Changing a minibinder against a BrnT family toxin

The target is a BrnT family toxin from Burkholderiales.

Target sequence: MPIWDEPKRRENIRKHGYDFPGCERIFDGPVWVYEDKRVAYGELRLCAVGWFQGQVMHMTYTEREDDFQVISLREAEKYEVSKFFQEVPY

Starting binder: ERFYSPEEVAKKLEEKLEEIKARIEASGEGGFSERQQYNIALFKKMAQGYIDILVAKAKRDGSMSEKELEKALKRMENQGEGFIESLKYQ

Here is the predicted structure of the unmutated complex.
Amino acid sequence: MPIWDEPKRRENIRKHGYDFPGCERIFDGPVWVYEDKRVAYGELRLCAVGWFQGQVMHMTYTEREDDFQVISLREAEKYEVSKFFQEVPY
Amino acid sequence: ERFYSPEEVAKKLEEKLEEIKARIEASGEGGFSERQQYNIALFKKMAQGYIDILVAKAKRDGSMSEKELEKALKRMENQGEGFIESLKYQ
């Protein structure tokens, strides 16, 4: 079950053109997950690069007990698309 | 601003996909590995899914603007370039 801060949701729509409801569907298909090591001490922030709405997308999130908190959702850049196909098991 | 019918949208998006497919075929010097073949099939499925979503939207809206179509074509190009780059590592 995704959760989010409302200001972050509005910012994501403004900046990237994507809303957060339904973002959990990125985990329904092939996905490459890695730790966002740019994050400050004390919070584990993850990136999922996966298939969403017909595109390779990039989602930044943090895990909660039975949920996850989505922080951003955007199109993957070329290098992220390339890495997705390199990392996803065949 | 120019608007395109759903039929024109489908034609332009399918033409873009065929261009990307031709570049994929050209990147293979005498054939593709089993991993590359798997990922080529996956990419084609993903790309067709994106086209289907956009064409369905154009049918619901009655048209698609030139700006929206150009953005979609750019997204397809970005995805295709990333995928083709990935083949070098498979």

All structures and binding effects here are predicted from modelled interfaces, not measured.

The first step sets p.Phe83Glu against the starting binder, our initial reference: predicted binding is far weaker. Binder Phe83, in helix 3, rests against target Phe85, whereas the glutamate variant has no reliable placement on the target. Trading an aromatic ring for a charge probably spoils a hydrophobic contact. Phe83 stays.

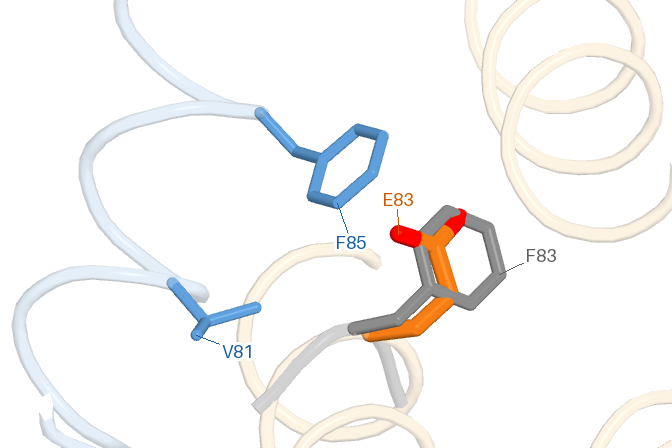
The p.Phe83Glu variant is laid onto the reference pose near target Val81 and Phe85, with the old side chain gray, the new one orange and target residues blue. In every panel, a dashed line is a polar contact in that particular model; the text counts only contacts that most of the models share.

In the mutant p.Arg75Lys, predicted binding is diminished. Like the arginine, this helix 3 lysine hydrogen-bonds to target Tyr18 and forms a salt bridge with target Glu75. It also touches target Gln55, while binder Met46 loses contact with target Gly54. Such similar contacts do not clearly explain the loss. The reference is unchanged.

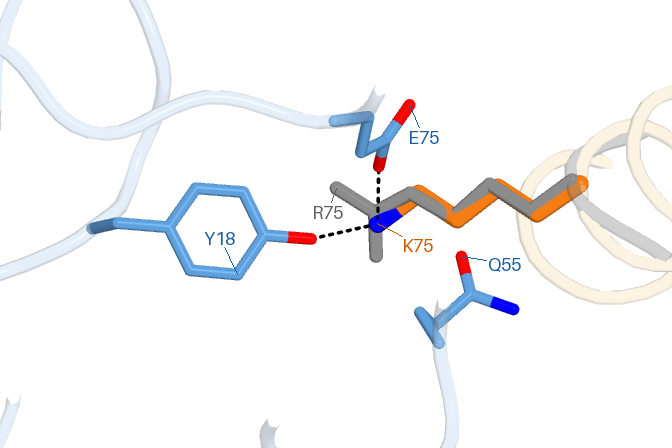
The change p.Arg75Lys is shown with target Tyr18, Gln55 and Glu75.

According to the predictions, p.Glu85Thr appears to compromise binding severely. Binder Glu85 lies against target Ser82, and with threonine no dependable complex emerges. A shorter, beta-branched side chain may suit helix 3 less well, or the lost charge may matter. The change is dropped.

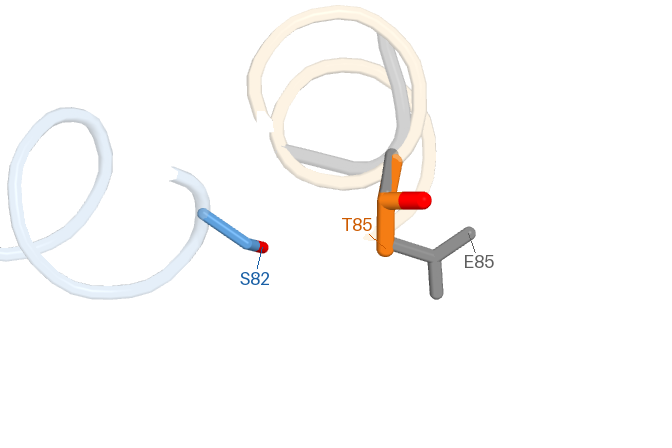
The change p.Glu85Thr is shown with target Ser82.

If p.Ser86Arg is introduced, binding is expected to weaken greatly. Binder Ser86, in helix 3, sits against target Ser82 and hydrogen-bonds to it through its own backbone. The arginine variant cannot be placed with confidence, plausibly because so close an approach leaves no room for a long side chain. Serine is retained.

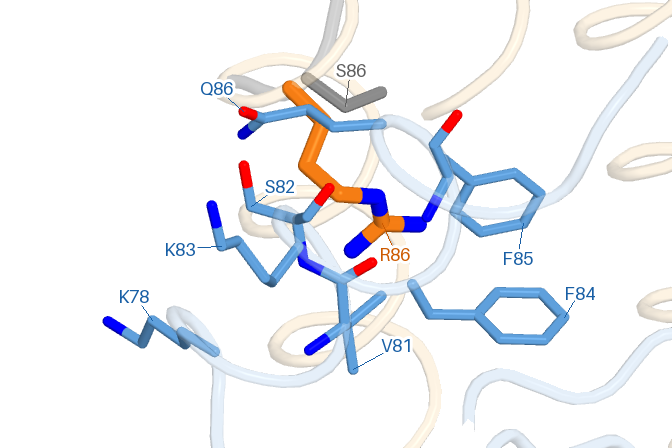
The p.Ser86Arg variant is laid onto the reference pose beside target residues including Ser82, Phe85 and Gln86.

The predicted affinity conferred by p.Met46Gln exceeds that of the reference. From helix 2, methionine touches target Trp51, Gly54, Gln55 and Val56; glutamine keeps only Trp51 and Gly54. Contacts also shift around target Phe85, which gains a touch from binder Ser86 and a hydrogen bond to its backbone from binder Arg35, but loses its contacts with binder Leu42 and Phe43 and its hydrogen bond with binder Gln90. A polar side chain of similar length may let the helices settle more favorably. This variant becomes the reference.

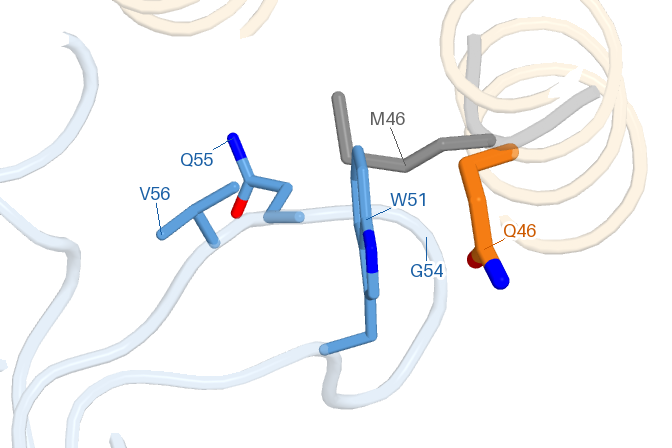
The change p.Met46Gln is shown with target Trp51, Gly54, Gln55 and Val56.

When p.Arg75Asn is introduced, the modelled complex is tighter. The arginine's hydrogen bond to target Tyr18 and salt bridge to target Glu75 disappear. Asparagine still touches Glu75 and hydrogen-bonds to target Gln55, while binder Lys71 takes over the salt bridge. A compact amide may fit better here while letting a neighbor supply the charge. Asn75 joins Gln46 in the reference.

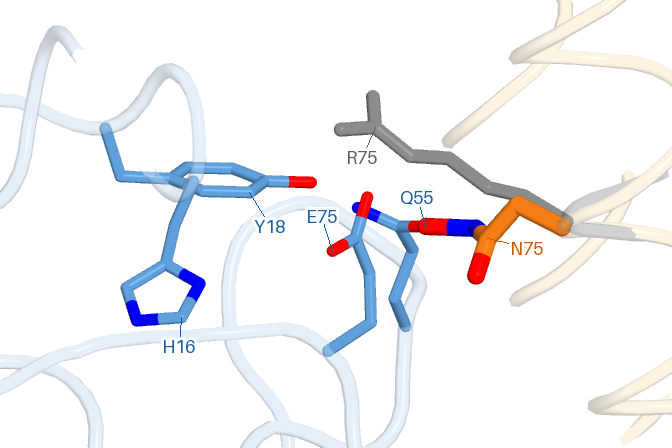
The change p.Arg75Asn is shown with target His16, Tyr18, Gln55 and Glu75.

The next step compares p.Phe83Tyr with the reference: weaker, as predicted by the model. The ring still meets target Phe85, but binder Ser86 loses its contact with that residue, and binder Asn78 no longer rests on target Lys78. New hydrogen bonds link binder Arg35 to target Val88 and binder Ser86 to target Ser82, yet they do not compensate. The added hydroxyl probably disturbs a close nonpolar fit, and the change is discarded.

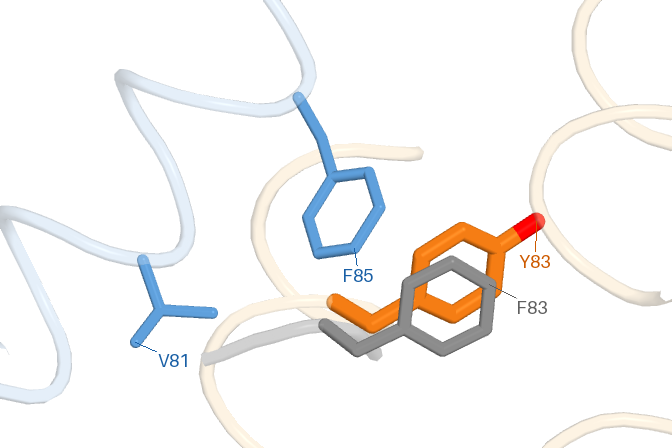
The change p.Phe83Tyr is shown with target Val81 and Phe85.

For the mutant p.Gly82Tyr, computed binding is greatly diminished. Binder Gly82, in helix 3, only grazes target Lys78, Val81 and Ser82, and the tyrosine variant finds no convincing bound arrangement. Sparse contacts at a glycine need not mean spare room, and a large ring here would probably collide with the target. Glycine stays.

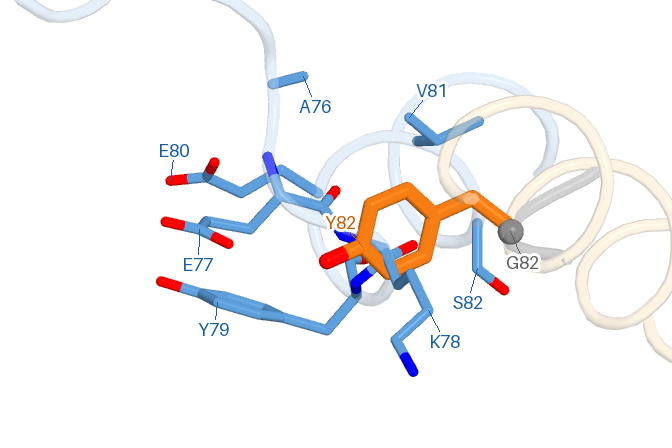
The p.Gly82Tyr variant is laid onto the reference pose beside target residues including Lys78, Val81 and Ser82.

In the calculations, p.Lys44Leu appears to boost binding. Neither residue at this helix 2 position makes a lasting contact with the target, so the interface does not explain the gain. Leucine favors helices and might stabilize the binder itself, though that is conjecture. Leu44 is carried forward in the reference with Gln46 and Asn75.

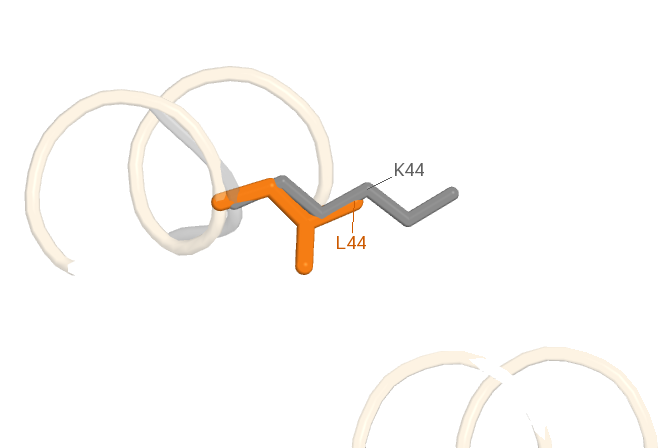
The change p.Lys44Leu is shown, with no target residue near enough to draw.

If p.Ser86Glu is introduced, binding is predicted to weaken sharply. Serine lies against target Ser82 and Phe85, whereas glutamate has no consistent partner and the binder docks differently. As with arginine, a long charged side chain seems not to fit, whatever its sign. The reference stands.

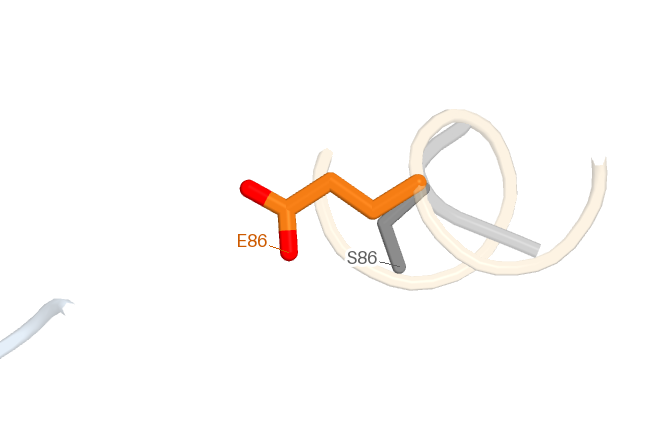
The change p.Ser86Glu is shown with the old binder laid onto the new pose and no target residue near enough to draw.

The computed affinity conferred by p.Gly82Leu trails that of the reference by a wide margin. Where glycine skims target Lys78, Val81 and Ser82, leucine leaves the binder without a trustworthy placement. Its hydrophobicity might suit the valine, but its bulk likely holds the helices apart. It is not kept.

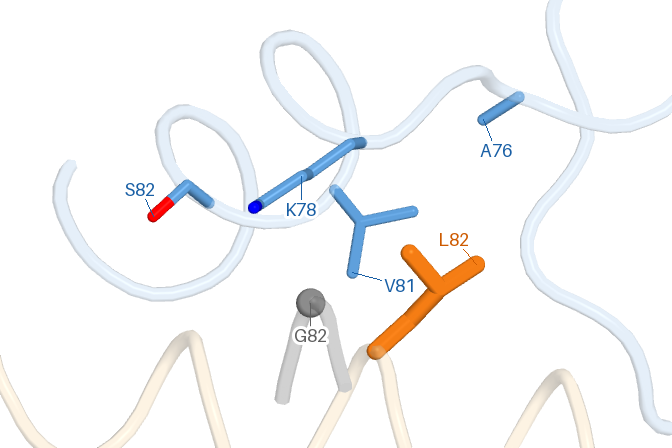
The change p.Gly82Leu is shown with target Ala76, Lys78, Val81 and Ser82.

When p.Gly82Ser is introduced, the predicted complex is much weaker. Glycine's light contact with the target helix again gives way to an uncertain placement. Even a small polar side chain appears to be too much, and the reference keeps glycine.

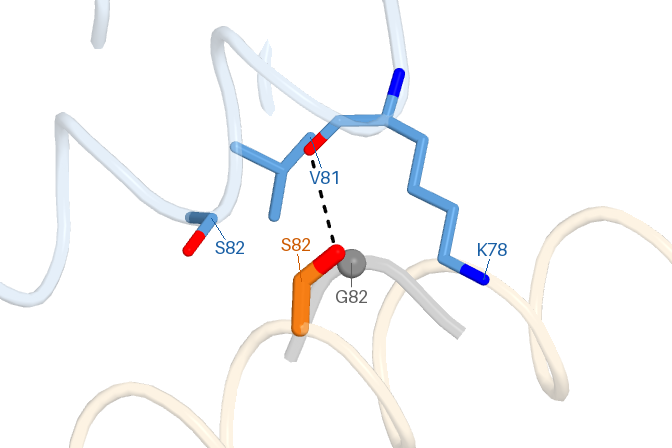
The change p.Gly82Ser is shown with target Lys78, Val81 and Ser82.

The next step sets p.Gly82Ala against the reference: far weaker predicted binding. Alanine does press against target Lys78 and Val81, but binder Glu85 loses contact with target Ser82, and binder Asn75 moves its hydrogen bond from target Glu75, its partner in the current reference, to target Gln55. A single methyl group may be enough to wedge the helices apart, so a new contact is not necessarily a gain. The change is dropped.

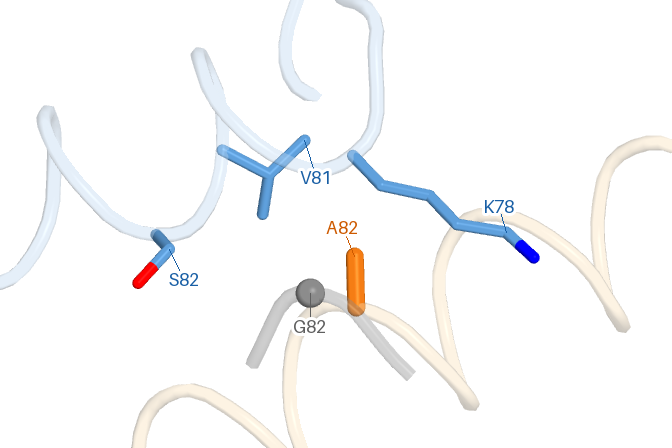
The change p.Gly82Ala is shown with target Lys78, Val81 and Ser82.

In the mutant p.Gln46Pro, modelled binding is strongly diminished. Proline touches target Trp51 and Gly54 just as glutamine does. Among other shifts, binder Leu42 trades target Trp51 for target Phe85, with which binder Ser86 loses contact. Proline lacks the backbone amide hydrogen that a helix relies on, so distortion of helix 2 is a likely cause. The binder keeps Gln46.

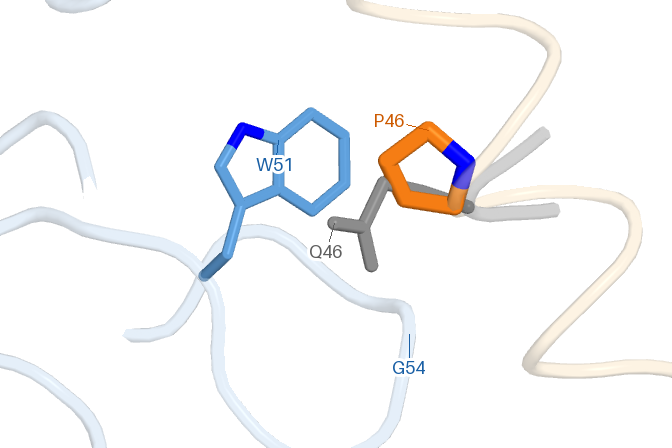
The change p.Gln46Pro is shown with target Trp51 and Gly54.

By the predictions, p.Gln90Tyr appears to be neutral. The binder's terminal glutamine only brushes target Phe85, while tyrosine makes fuller contact, and binder Asn75 again switches its hydrogen bond from target Glu75 to Gln55. Packing by a potentially mobile chain end may be worth little. The reference is unchanged.

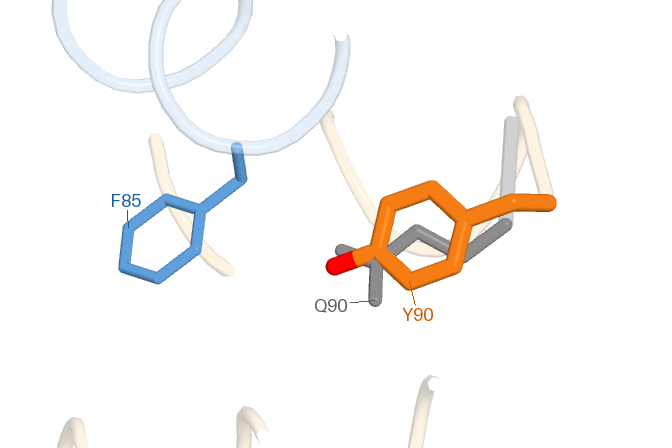
The change p.Gln90Tyr is shown with target Phe85.

If p.Asn75Arg is introduced, restoring the starting residue, binding is expected to weaken greatly. Asparagine's hydrogen bond to target Glu75 is replaced by a salt bridge, along with hydrogen bonds to target Tyr18 and the backbone of target His16. Binder Asn78 also gains hydrogen bonds to the target backbone at Ala76 and Lys78, but binder Lys71 loses its salt bridge to target Glu75. That pairing may matter more than the additions, although the contacts alone do not explain so large a loss. Asparagine stays.

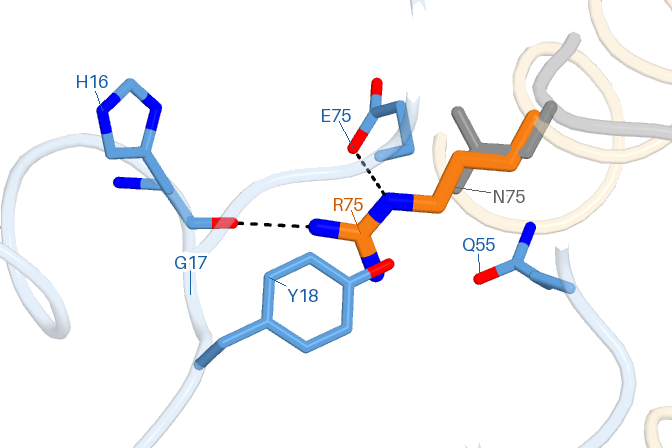
The change p.Asn75Arg is shown with target His16, Gly17, Tyr18, Gln55 and Glu75.

The best design overall carries p.Lys44Leu, p.Met46Gln and p.Arg75Asn. Its interface is modelled with confidence, and it is predicted to bind far better than the starting binder.

Final binder: ERFYSPEEVAKKLEEKLEEIKARIEASGEGGFSERQQYNIALFLKQAQGYIDILVAKAKRDGSMSEKELEKALKNMENQGEGFIESLKYQ

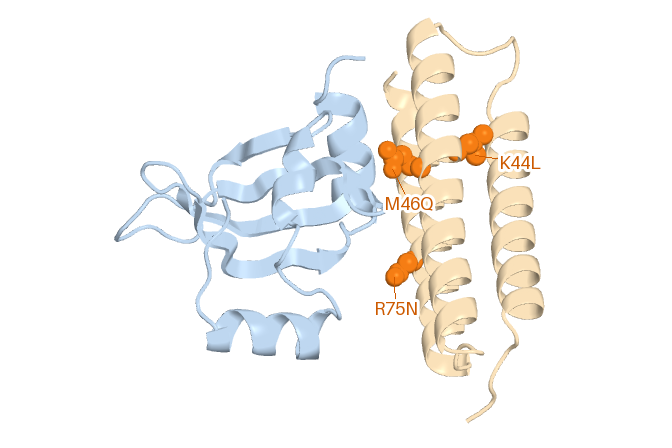
The final complex is shown with the target pale blue, the binder pale orange and the side chains that differ from the start as orange spheres.

The predictions favor a binder whose helix 3 lies very close to the target helix bearing Lys78, Val81, Ser82 and Phe85. On the binder, that means glycine at 82, where even alanine is costly, and a small serine at 86 rather than a long charged residue. Position 83 does best with phenylalanine against target Phe85, without a hydroxyl or charge, and binder position 85 prefers glutamate to threonine. Near target Glu75, the favored arrangement is a short, neutral asparagine at binder position 75, with binder Lys71 providing the salt bridge.

In helix 2, the predictions favor glutamine at 46, beside target Trp51 and Gly54, over methionine and especially proline, and leucine at 44, away from the contacts. Binder Arg35, Tyr38, Asn39, Leu42, Tyr50, Ile53, Asn78, Gln79, Glu81 and Tyr89 complete the interface, but their preferences are untested. Above all, the predictions argue against adding bulk where the helices meet, or choosing a residue merely because it makes more contacts.